Interviewer: What surface of the target does the binder cover?

Designer: A patch of strands, loops and helix on HicB, a pilus assembly protein from Parabacteroides, where exposed tyrosines lie among acidic side chains. The structures and binding effects discussed here are all computed, not measured.

Interviewer: The target sequence is MEIIAIIEKNENNYYQISSDDELQGCCFGGYGYSVAEAKEDFYKSIQEAKEIITERGDEIPKEAEDIKVSFRYDIPALFNYFDWINVSQFAKRAGVNESKMRQYKAGLAYASETTTKKILKTLQDLSKELQTATL

The starting minibinder is QKIDLAALLQARLSRVISDESLSVDEVAERINEVVRDVFKKQSGKLSKAERRELKKLFRQIASKLPEKFPDDDDYEKAKKLQRKFNSFFADFR

It meets the target through its third and fourth helices. What does R to Y at position 59 do, together with Q to V at position 82?

Designer: That variant is predicted to bind worse. In the parent sequence, R59 forms a salt bridge with target E8, and Q82 hydrogen-bonds to target Y14. The new residues have no reliable placement, so neither can be singled out.

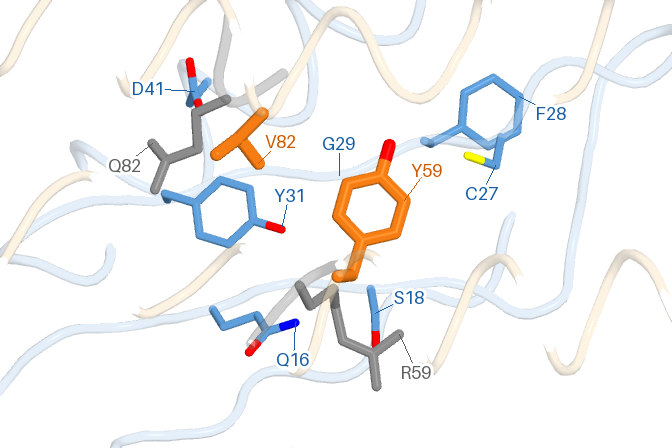
R to Y at 59 and Q to V at 82 near target S18 and Y31, with old side chains gray, new ones orange and target residues blue. Throughout, dashed lines are the polar contacts of just the one model drawn; a bond that most other predictions lack is treated as absent in the text.

Interviewer: What about R to H at position 83 with N to S at position 86?

Designer: Predicted binding is far weaker. On the fourth helix, R83 pairs with target D41 and E48, while N86 hydrogen-bonds to the target backbone at C27 and G29. Shorter side chains may fall short of these partners, though the variant's pose is uncertain.

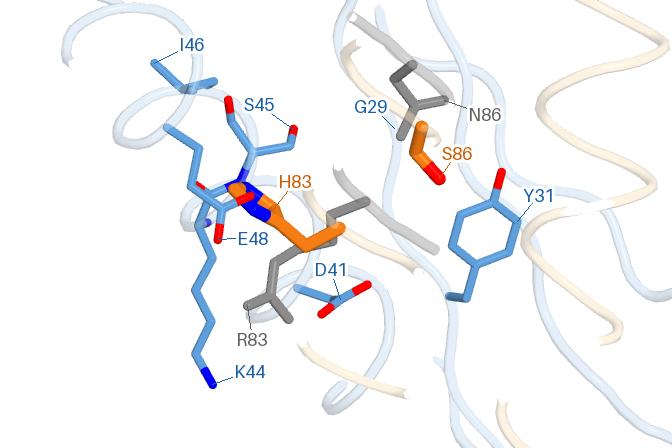
R to H at 83 and N to S at 86, overlaid on the parent's pose near target G29, D41 and E48.

Interviewer: And K to L at position 55?

Designer: It is computed to be unfavorable. K55, on the third helix, pairs with target E22 and rests against target C27. Leucine may suit that partly charged setting poorly, but no dependable pose shows why.

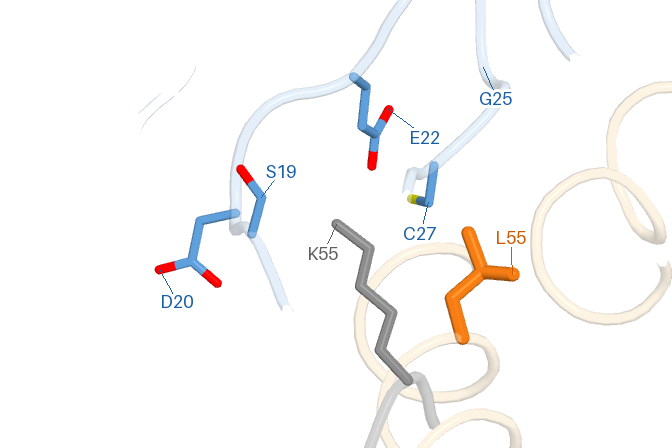
K to L at 55 beside target E22 and C27.

Interviewer: How about R to E at position 83 with N to M at position 86?

Designer: The pair is predicted to weaken binding greatly. Glutamate would bring negative charge toward target D41 and E48, and methionine lacks asparagine's polar amide. Either could matter, and the arrangement is unresolved.

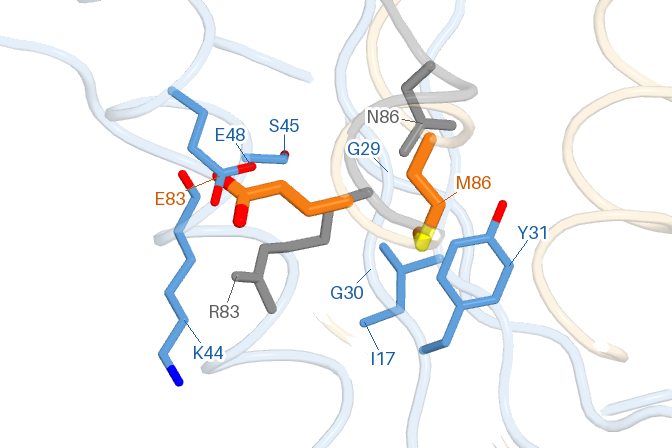
R to E at 83 and N to M at 86, overlaid on the parent's pose near target Y31, K44 and E48.

Interviewer: What does R to K at position 83 do alone?

Designer: Predicted binding is essentially unchanged. Lysine keeps the salt bridges to target D41 and E48, although binder K79 loses its own to D41. A long, positive side chain seems sufficient here. The parent sequence keeps arginine.

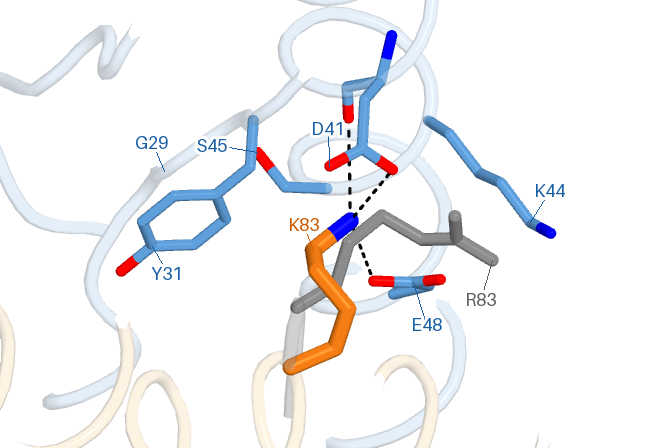
R to K at 83 with target Y31, D41 and E48.

Interviewer: And P to V at position 66 with R to W at position 83?

Designer: This variant is predicted to bind worse. P66 only grazes target Y14 and Y33, whereas tryptophan removes the charge facing target D41 and E48. That makes position 83 the likelier cause, but the edits are not separated and the pose is unclear.

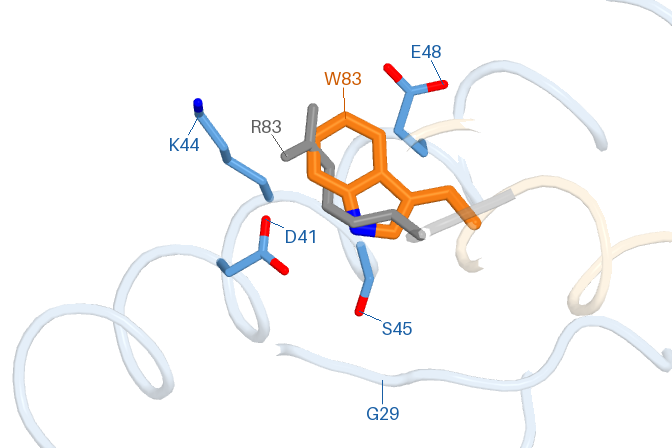
R to W at 83 near target D41, K44 and E48.

Interviewer: What happens with K to H at position 79?

Designer: Predicted binding is weaker. K79 hydrogen-bonds to target Y14 and the Y31 backbone, and pairs with target D41. Histidine, shorter and mostly neutral, probably cannot do the same, though its placement is uncertain.

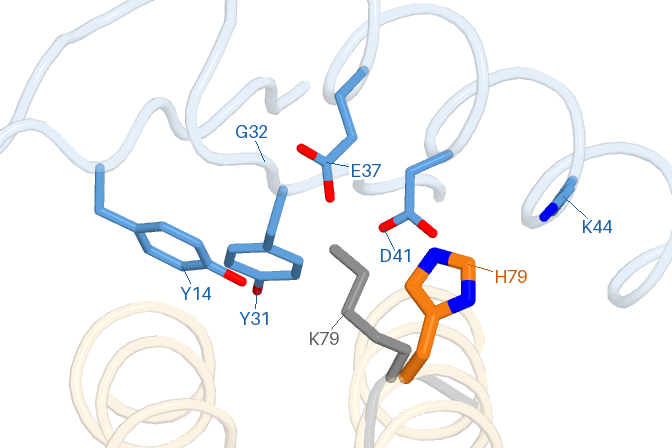
K to H at 79, overlaid on the parent's pose near target Y14, Y31 and D41.

Interviewer: And K to E at position 55?

Designer: It is computed to be about neutral, and is not kept. The salt bridge to target E22 disappears, as does binder R59's to target E8, and E55 just brushes target C27. So lost charge alone cannot explain the leucine result; this position may simply prefer a polar residue.

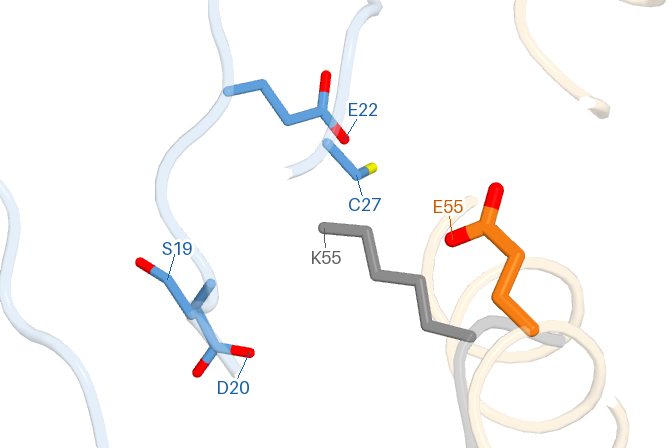
K to E at 55 near target D20, E22 and C27.

Interviewer: What about F to M at position 89?

Designer: It is predicted to strengthen binding greatly. F89, late in the fourth helix, hardly reaches target G25 and C27, whereas methionine settles against C27. Binder A90 also gains contact with target C26, and binder Y75 with target E37, though R59 loses its bridge to target E8. A flexible side chain may fit this loop better than a rigid ring. M89 enters the parent sequence.

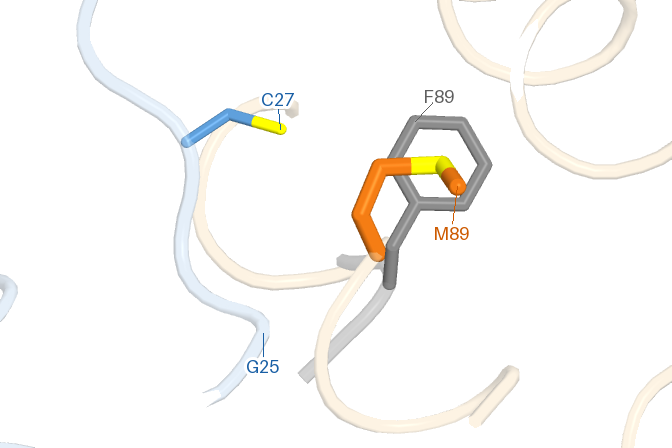
F to M at 89 beside target G25 and C27.

Interviewer: How does S to N at position 63 fare with Q to A at position 82?

Designer: The variant is predicted to bind better, and both edits are kept. Serine scarcely meets target Q16; asparagine lies against it and hydrogen-bonds to target N10. Alanine gives up the hydrogen bond to target Y14 but still touches Y31. Binder P66 and E67 gain contact with those tyrosines, while K79 loses its bridge to target D41. Extra reach at 63 or less bulk at 82 could be responsible.

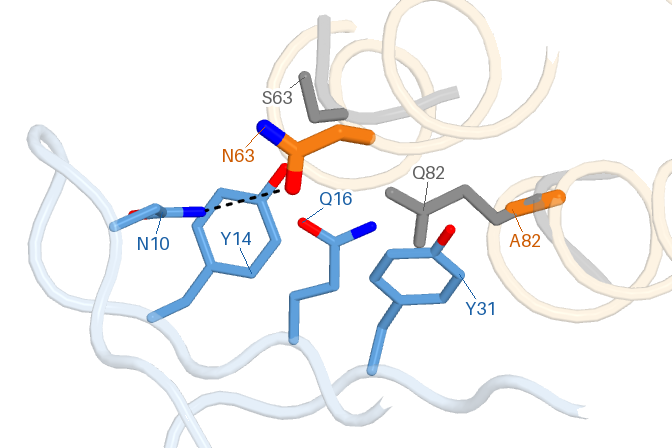
S to N at 63 and Q to A at 82 with target N10, Y14, Q16 and Y31.

Interviewer: And S to H at position 87 with A to S at position 90?

Designer: Predicted binding is stronger, so both join the parent sequence. S87 touches target I52; histidine extends along that helix to E48 and hydrogen-bonds with S45. S90 retains the backbone hydrogen bond to target G25 and also contacts C26. Histidine's broader reach is a plausible reason, but no variant isolates it.

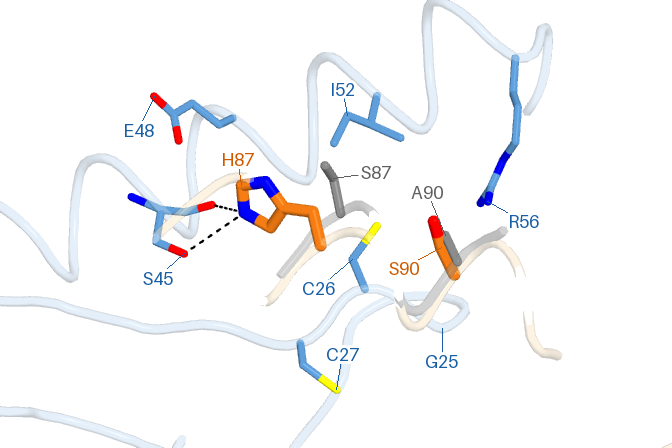
S to H at 87 and A to S at 90 with target G25, C26, S45, E48 and I52.

Interviewer: What of P to M at position 66 with R to N at position 83?

Designer: Together they are computed to be highly unfavorable. Methionine touches target Y14 and Y31, as proline does. Asparagine hydrogen-bonds to target D41, but the salt bridges to D41 and E48 vanish. That again suggests a need for charge at 83, without clearing methionine.

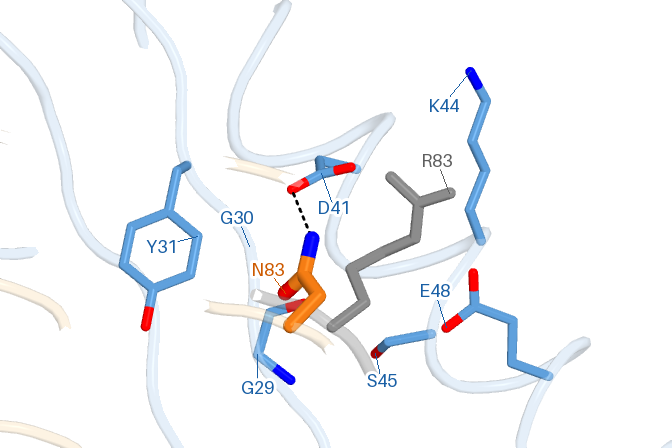
R to N at 83 near target Y31, D41 and E48.

Interviewer: And R to L at position 59?

Designer: It is predicted to weaken binding. In the current parent sequence, R59 pairs with target D20 and hydrogen-bonds to the target backbone at S19. Leucine keeps only the contact with target S18, so arginine's polar tip appears useful.

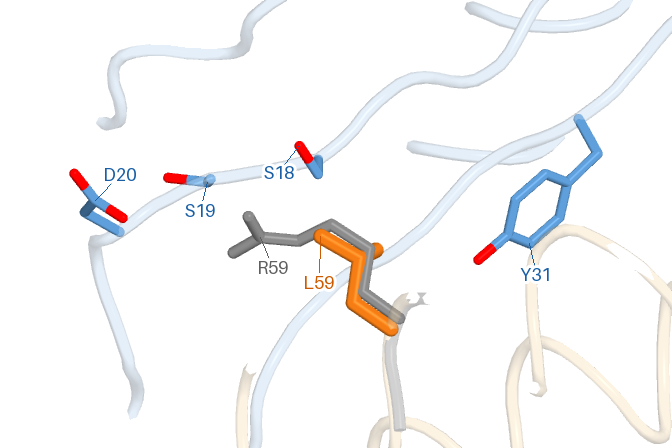
R to L at 59 beside target S18, S19 and D20.

Interviewer: What does P to G at position 66 do?

Designer: Predicted binding stays about level, and proline remains. Its contacts with target Y14 and Y31 give way to a backbone hydrogen bond to Y14, while binder N63 and Y75 lose hydrogen bonds to those tyrosines. The proline ring seems dispensable.

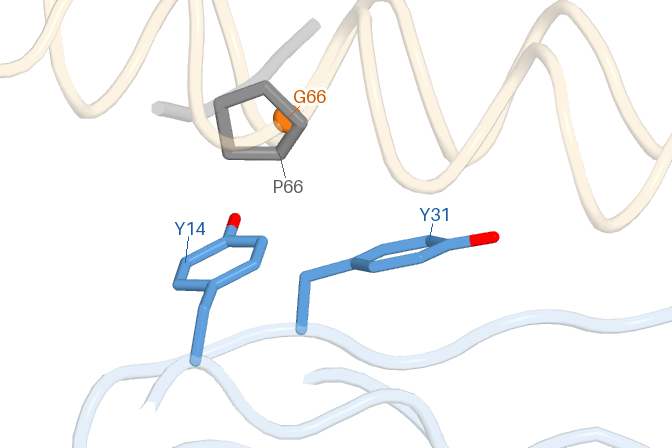
P to G at 66 with target Y14 and Y31.

Interviewer: How about R to L at position 51 with E to Q at position 67?

Designer: That variant is predicted to bind worse. Leucine loses arginine's salt bridge to target E22 and hydrogen bond to the G25 backbone, making no lasting contact. Glutamine keeps target N12 and Y14 but drops the hydrogen bond to N10. Either loss could contribute.

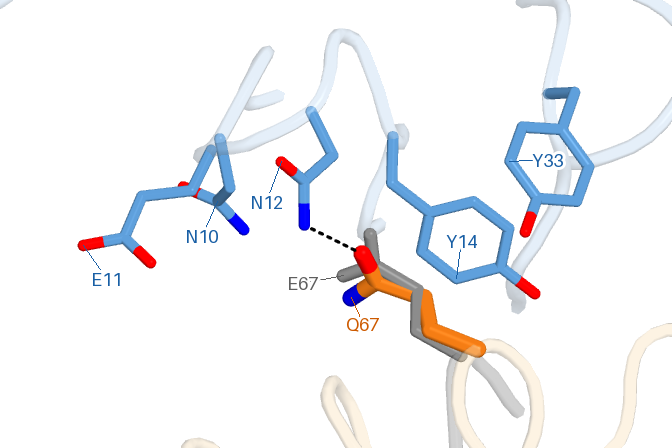
E to Q at 67 near target N10, N12 and Y14.

Interviewer: And A to Q at position 82 with R to Y at position 83?

Designer: Predicted binding is much weaker. Glutamine restores bulk where alanine meets target Y31, and tyrosine cannot form arginine's salt bridges with target D41 and E48. Without a trustworthy pose, their shares are unknown.

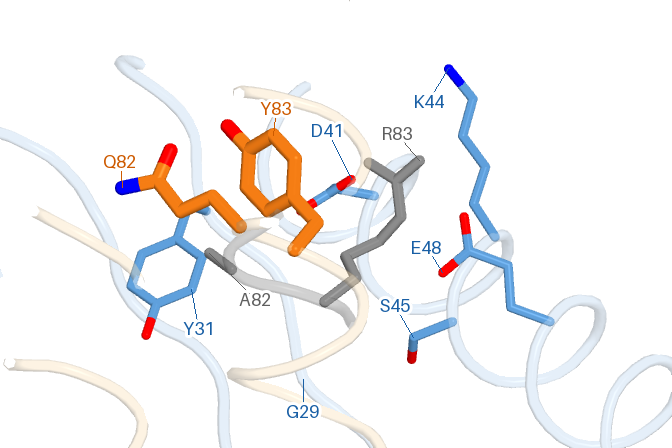
A to Q at 82 and R to Y at 83 near target Y31, D41 and E48.

Interviewer: Which design comes out best overall?

Designer: The one carrying N63, A82, H87, M89 and S90. It has a confidently modelled interface and is predicted to bind far better than the start.

Its sequence is QKIDLAALLQARLSRVISDESLSVDEVAERINEVVRDVFKKQSGKLSKAERRELKKLFRQIANKLPEKFPDDDDYEKAKKLARKFNHFMSDFR

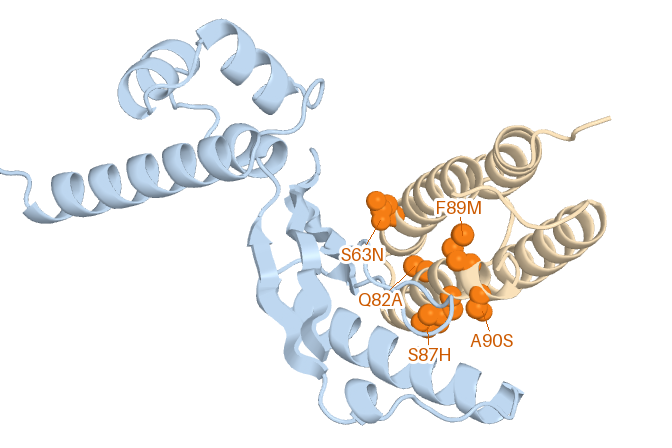
The final complex, with the target pale blue, the binder pale orange and side chains that differ from the start as orange spheres.

Interviewer: What does this target want from a binder?

Designer: The predictions favor long, positive side chains facing its acidic residues: arginine or lysine at 83 for target D41 and E48, arginine at 59 for target D20, and lysine at 79, which ends up paired with target E37. Flexible methionine at 89, against target C27, gives the clearest single gain.

They also favor asparagine at 63 with alanine at 82 around target Q16 and Y31, and histidine at 87 with serine at 90 along the target's helix and loop, each supported only as a pair. Binder R51, E67 and N86 supply polar contacts worth retaining, though none is tested alone.

Position 66 tolerates glycine and position 55 tolerates glutamate. The predictions argue against leucine at 55 or 59, histidine at 79, and giving up the positive charge at 83, although every such loss comes with a second edit.